# Nanobody design review: Phytoplasma citrate lyase acyl carrier protein

The target was the citrate lyase acyl carrier protein from Phytoplasma.

Target sequence: MINNNKSNPIIKRAFCGSLNSSDCLVTIEPNLADIIQIFIQSPFEKQFGEQMRTLTLKILKDNNVTSCKVLIQDQGALEIVLKSRILVALERSKS

Starting nanobody (VHH), numbered sequentially along the chain: DVQLVESGGGLVQPGGSLRLSCAASESIAGVEMMAWYRQGPGEQRELVAVILRKGKTLYADSVKGRFTISRDNAKNMVYLLMSNLRPEDTAVYYCNRDRRDPWGQGTQVTVSS

Predicted complex (target, then binder):
Amino acid sequence: MINNNKSNPIIKRAFCGSLNSSDCLVTIEPNLADIIQIFIQSPFEKQFGEQMRTLTLKILKDNNVTSCKVLIQDQGALEIVLKSRILVALERSKS
Amino acid sequence: DVQLVESGGGLVQPGGSLRLSCAASESIAGVEMMAWYRQGPGEQRELVAVILRKGKTLYADSVKGRFTISRDNAKNMVYLLMSNLRPEDTAVYYCNRDRRDPWGQGTQVTVSS
């Protein structure tokens, strides 16, 4: 969601998290296509993939991100874990 | 690595309150994420509360509305205020930076009549 026509661009590749049980590894990087692309790798993708995608997109839009690639490598993360990984990776990708 | 020392646990009755403290050996002002975890008997360690550098907080569903995480950057302290405690909150509580530091000994919270 662009607020006041000001974008908040992703300027470098960054990540947060791990591939340990009950965790996830979130990687965010710039996208030359000028769109948001979200890729999810999870043993629970069939059950929770759309939910994870919707949550990720909401976080990005709430933070005025209009373009990035996000890879989520999930190992059973609860929502609090996924949210925290996305927010930290996002912060790291801007500076 | 930052050393983190947890304190403030104890035995408390259901419905009671405790404030846990976490003292850091180095400045936490620039730390992106500070968190409290807990591990109950026979359970895996779980993330309970998160506070981000800019002050945003996140909570596990099991503790929302009852627990409050806060940080005091000047004192290098992180706190967990626990209210309306239940027997299922019984656990060893740990603080950590995104599981980056060695786990400390933790502080035991026991909720029992």

All structures and binding effects described here were computed, and none was measured.

1. The first substitution was D98Y, in the binder's CDR3. Predicted binding by this variant fell far behind that of its parent, the starting design. Asp98 had formed a salt bridge with target Arg85, and with tyrosine in its place the nanobody could not be positioned reliably on the target. Losing the negative charge, adding a bulky ring, or both may have been responsible. The starting design remained the parent.

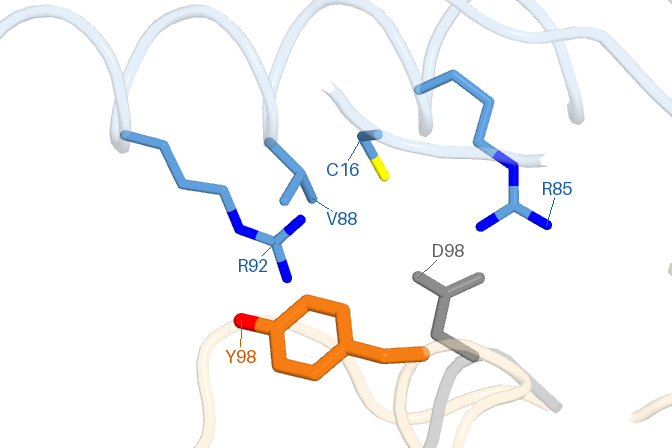
The D98Y substitution, with the old side chain in gray, the new one in orange, and target Cys16, Arg85, Val88 and Arg92 in blue. Dashes in these pictures mark polar contacts in a single prediction; the text goes by what most predictions agree on, which may be fewer bonds.

2. One would expect the K56L variant, altered in CDR2, to bind the target more weakly than the parent. Lys56 had rested against target Leu87, and Leu56 did the same, so the contacts did not explain the loss. Offering a more hydrophobic partner to a target leucine was not enough to improve the prediction, and Lys56 was kept.

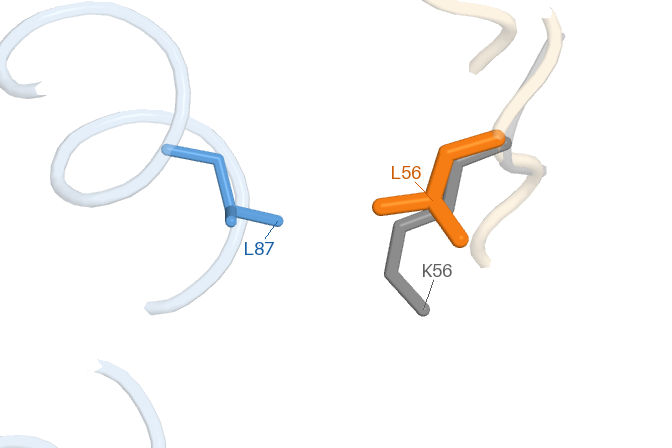
The K56L substitution beside target Leu87.

3. E32P, in CDR1, was flagged for a predicted loss of affinity. Glu32 had lain against target Val88 and Arg92 and formed a salt bridge with the arginine, whereas Pro32 retained only the Val88 contact. The missing charge pair was a likely cause, although proline also restricts the backbone and could have constrained the loop. The substitution was dropped.

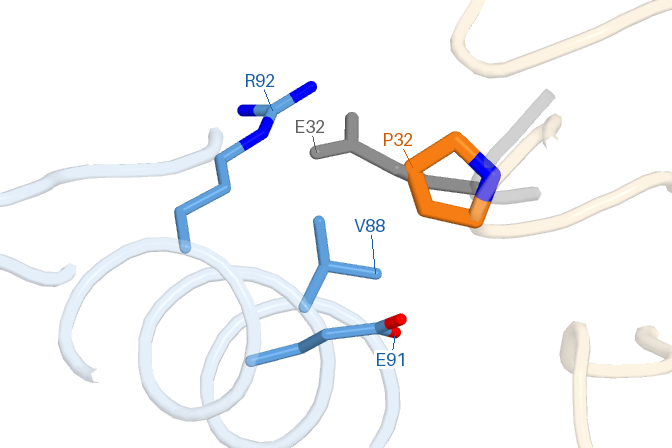
The E32P substitution with target Val88, Glu91 and Arg92.

4. The next variant combined L52G and L58F in CDR2 with D98M in CDR3. Its computed binding trailed the parent's by a wide margin. In the parent, Leu52 had touched target Leu87, Leu58 had nestled among target Ile80, Lys83, Ser84 and Leu87, and Asp98 had paired with target Arg85. The variant gave no dependable bound structure. Because it removed one side chain, enlarged another and neutralized a third, the loss could not be assigned to any single change. None was kept.

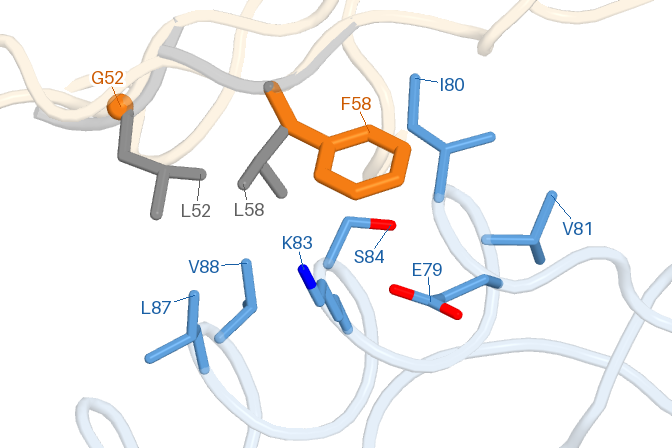
L58F and L52G, with the variant laid onto the parent's pose near target Ile80, Lys83, Ser84, Leu87 and Val88.

5. The L52M variant, changed in CDR2, was expected to bind more tightly than the parent. Met52 kept the contact that leucine had made with target Leu87 and also reached Val88. Methionine is longer and more flexible than leucine, which plausibly let it cover more of this hydrophobic patch on the target helix. The gain came even though binder Met33 lost its contact with target Ser84 and binder Arg99 lost its salt bridge with target Asp23. This variant became the parent.

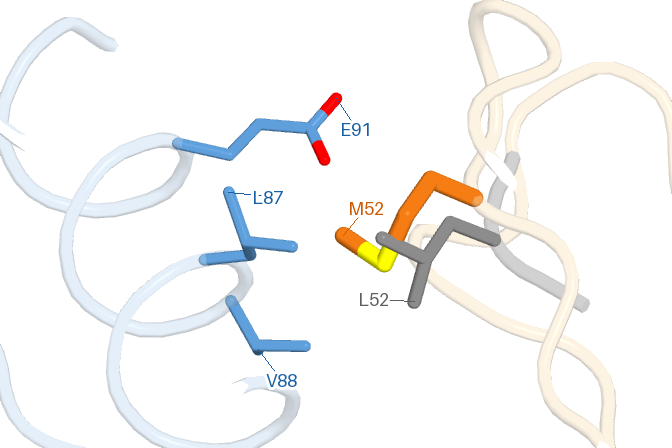
The L52M substitution with target Leu87, Val88 and Glu91.

6. L58R, in CDR2, drew a flag for a large predicted loss of affinity. Leu58 had been seated against target Ile80, Lys83, Ser84 and Leu87, and the arginine variant yielded no trustworthy model of the complex. A long, positively charged side chain was probably a poor match for a largely nonpolar site bordered by a lysine. The parent was unchanged.

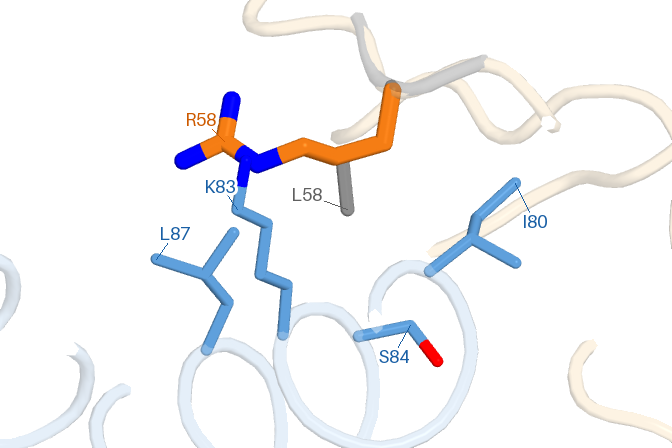
L58R, with the variant laid onto the parent's pose beside target Ile80, Lys83, Ser84 and Leu87.

7. K56T in CDR2 was combined with R99D and R100L in CDR3. Modelled binding by this variant surpassed that of the parent. Binder Arg99 and Arg100 had sat near target Arg85 and Arg92, respectively, placing positive charge beside positive charge. Asp99 instead formed a salt bridge with target Arg92, while Leu100 made no consistent contact and Thr56 only grazed target Leu87, on which Lys56 had rested. The surrounding contacts also shifted. Binder Lys54 replaced Arg53 as the salt-bridge partner of target Glu91, and binder Asp98 gained a backbone hydrogen bond with target Arg85. Binder Glu32 gave up its contacts with target Arg92 and came near the like-charged Glu91. Relief of repulsion around CDR3 was a reasonable explanation for the gain, but no substitution was tested alone. All three were carried into the new parent.

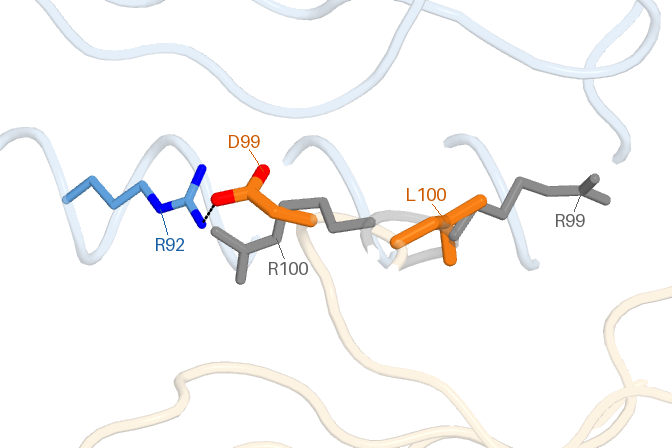
R99D and R100L near target Arg92, with the earlier binder laid onto the variant's pose.

8. One would expect the D98E variant, altered in CDR3, to bind the target more tightly than the parent. By this stage Asp98 had a backbone hydrogen bond with target Arg85, a contact with Val88 and a salt bridge with Arg92. Glu98 kept only the salt bridge. Binder Met33 regained its contact with target Ser84, while binder Asp99 lost its own bridge to Arg92 and ended up near target Asp23. Glutamate's extra methylene may have allowed a better approach to Arg92, but the contact changes alone did not account for the gain. This variant became the parent.

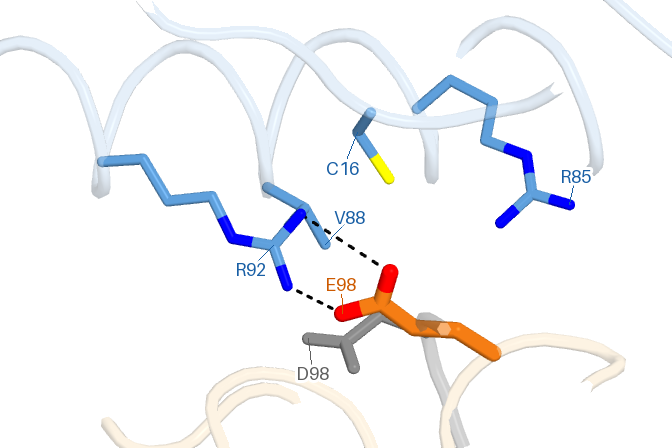
The D98E substitution with target Cys16, Arg85, Val88 and Arg92.

9. V50H, in CDR2, was flagged for a steep drop in predicted affinity. Val50 had contacted target Ile80 and Ser84. His50 hydrogen-bonded to Ser84 and pressed against Ser84 and Leu87, but no longer met Ile80. Binder Met52 and Leu58 both lost contact with target Leu87, and binder Met33 lost Ser84. The larger, polar ring appeared to displace its hydrophobic neighbors. Neither its hydrogen bond nor new contacts from Met52 to target Glu91 and from Glu98 to target Arg92 made up the difference, and Val50 stayed.

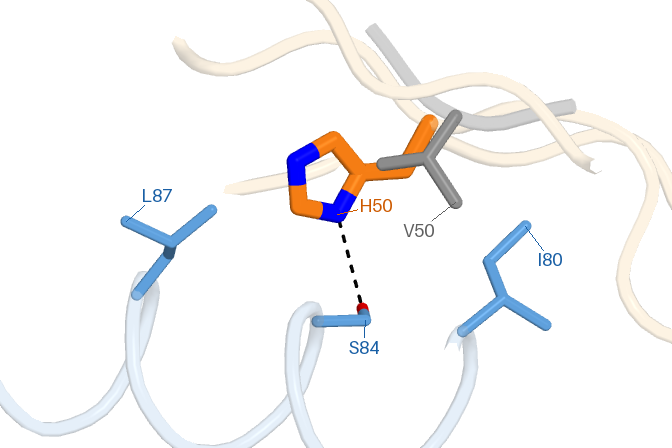
The V50H substitution with target Ile80, Ser84 and Leu87.

10. Predicted binding by the L58T variant, changed in CDR2, lagged far behind that of the parent. Where Leu58 had spanned target Ile80, Lys83, Ser84 and Leu87, threonine left the binding arrangement uncertain. Being shorter, more polar and branched close to the backbone, it probably could not supply the same nonpolar surface. Leu58 was retained.

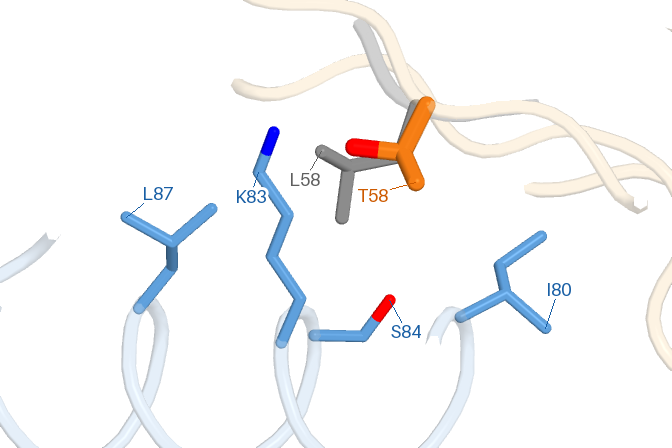
The L58T substitution with target Ile80, Lys83, Ser84 and Leu87.

11. The Y59W variant, also in CDR2, was expected to bind about as tightly as the parent. Tyr59 had only brushed target Ile80, and Trp59 did no more. The position seemed to lie at the rim of the interface, where a larger aromatic ring had little to gain or disturb. The substitution was not carried forward.

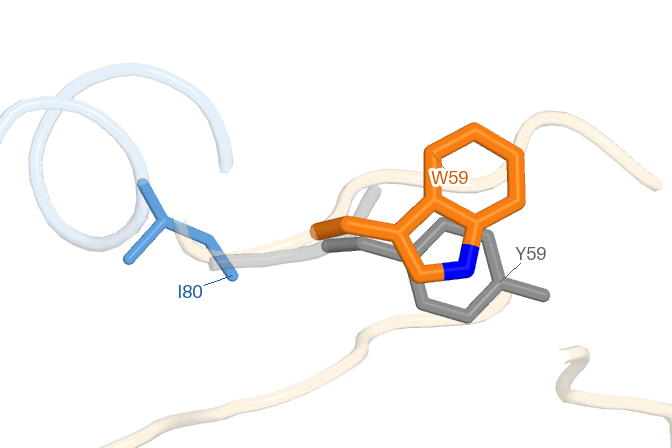
The Y59W substitution near target Ile80.

12. E98F, in CDR3, raised a flag for a large computed loss of affinity. Glu98 had formed a salt bridge with target Arg92, and no reliable placement emerged for the phenylalanine variant. Together with D98Y, this suggested that the arginine-rich part of the target favored an acid over a neutral aromatic ring at this position. The parent kept Glu98.

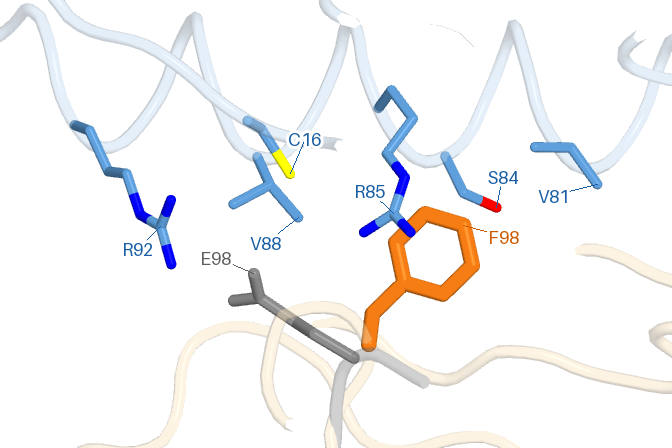
The E98F substitution with target Cys16, Val81, Ser84, Arg85, Val88 and Arg92.

13. Modelled binding by the L58A variant, altered in CDR2, fell far short of the parent's. Ala58 still touched target Lys83 but lost leucine's contacts with Ile80, Ser84 and Leu87, and binder Val50 also came away from Ile80. Since alanine adds neither charge nor bulk, this was the clearest sign that the packing of the leucine side chain itself mattered, perhaps also by holding its neighbor in place. The variant was set aside.

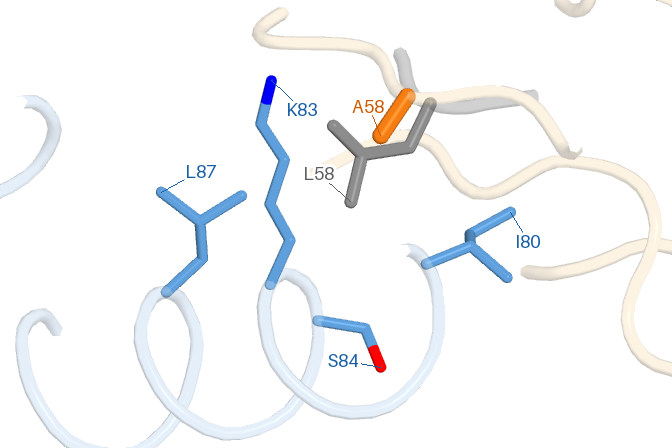
The L58A substitution with target Ile80, Lys83, Ser84 and Leu87.

14. One would expect the variant combining E32R and M33F in CDR1 with E98V in CDR3 to bind much more weakly than the parent. Glu32 had contacted target Val88 and Glu91, Met33 had lain against target Ser84 and Val88, and Glu98 had paired with target Arg92. Arginine at position 32 could in principle have relieved the repulsion with Glu91, but the modelled complex was too uncertain to show this. Losing the acid at 98 and adding a ring at 33 were both plausible liabilities, though the three effects could not be separated. None of the substitutions was kept.

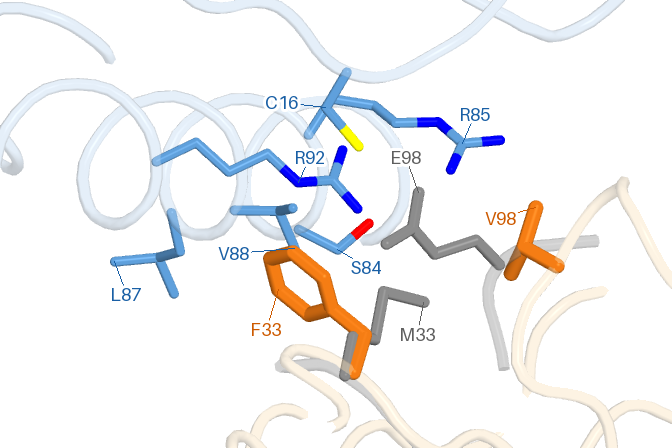
E98V and M33F, with the variant laid onto the parent's pose near target Ser84, Arg85, Val88 and Arg92.

15. M33Y, in CDR1, was flagged for a large loss in predicted affinity. Met33 had fitted against target Ser84 and Val88, whereas the tyrosine variant had no well-defined position on the target. A rigid aromatic ring probably did not fit where the flexible methionine had, a reading consistent with the preceding variant's phenylalanine. Met33 was retained.

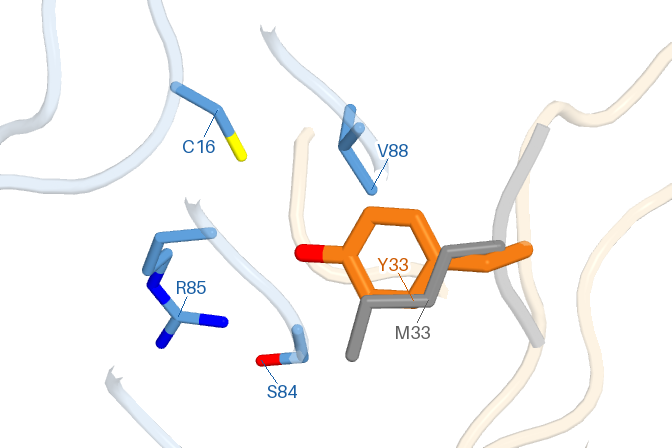
The M33Y substitution with target Cys16, Ser84, Arg85 and Val88.

16. K54N and L58M in CDR2 were combined with D99N in CDR3. Computed binding by this variant trailed that of the parent. Asn54 lost lysine's salt bridge with target Glu91 and found no lasting partner. Met58 preserved leucine's contacts with target Ile80, Lys83, Ser84 and Leu87. Asn99 removed a negative charge from beside target Asp23 and only skimmed that residue and Arg85. The lost salt bridge was the most visible cost, but its share could not be isolated. The parent was unchanged.

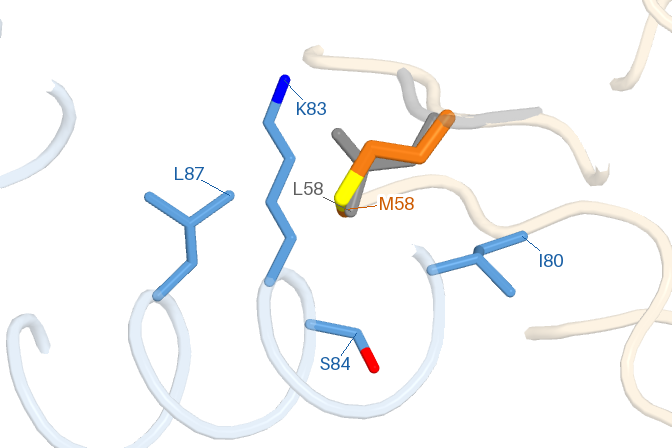
The L58M substitution with target Ile80, Lys83, Ser84 and Leu87.

The best design overall was variant 8, which carried L52M, K56T, D98E, R99D and R100L. It was predicted to bind far better than the starting nanobody, and its interface was modelled with confidence.

Final sequence: DVQLVESGGGLVQPGGSLRLSCAASESIAGVEMMAWYRQGPGEQRELVAVIMRKGTTLYADSVKGRFTISRDNAKNMVYLLMSNLRPEDTAVYYCNREDLDPWGQGTQVTVSS

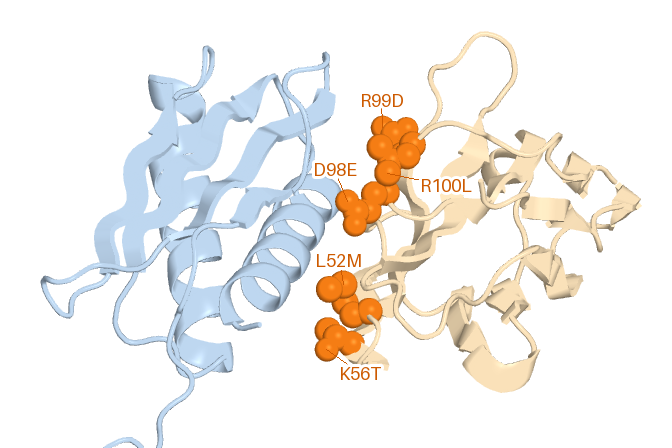
The whole final complex, with the target in pale blue, the binder in pale orange and the side chains that differ from the start as orange spheres.

Taken together, the predictions favored a binder that laid nonpolar, nonaromatic side chains along the target's helical face from Ile80 to Val88. Binder Leu58 was central, with framework Leu47 covering target Ile80 and Val81 and a compact Val50 meeting Ile80 and Ser84. Flexible methionines suited binder position 33, against target Ser84 and Val88, and position 52, against Leu87 and Val88. Methionine at 58 reproduced leucine's contacts but was tried only within a less favorable combination.

Around this core, the predictions favored complementary charge. Binder position 98 called for an acid, preferably glutamate facing target Arg92. Support for a lysine at 54 facing target Glu91, and for removing the arginines at 99 and 100, came only from combined substitutions. The changes to avoid were a short, polar or charged side chain at 58, histidine at 50, and aromatic rings at 33 or 98, with smaller predicted penalties for proline at 32 and leucine at 56.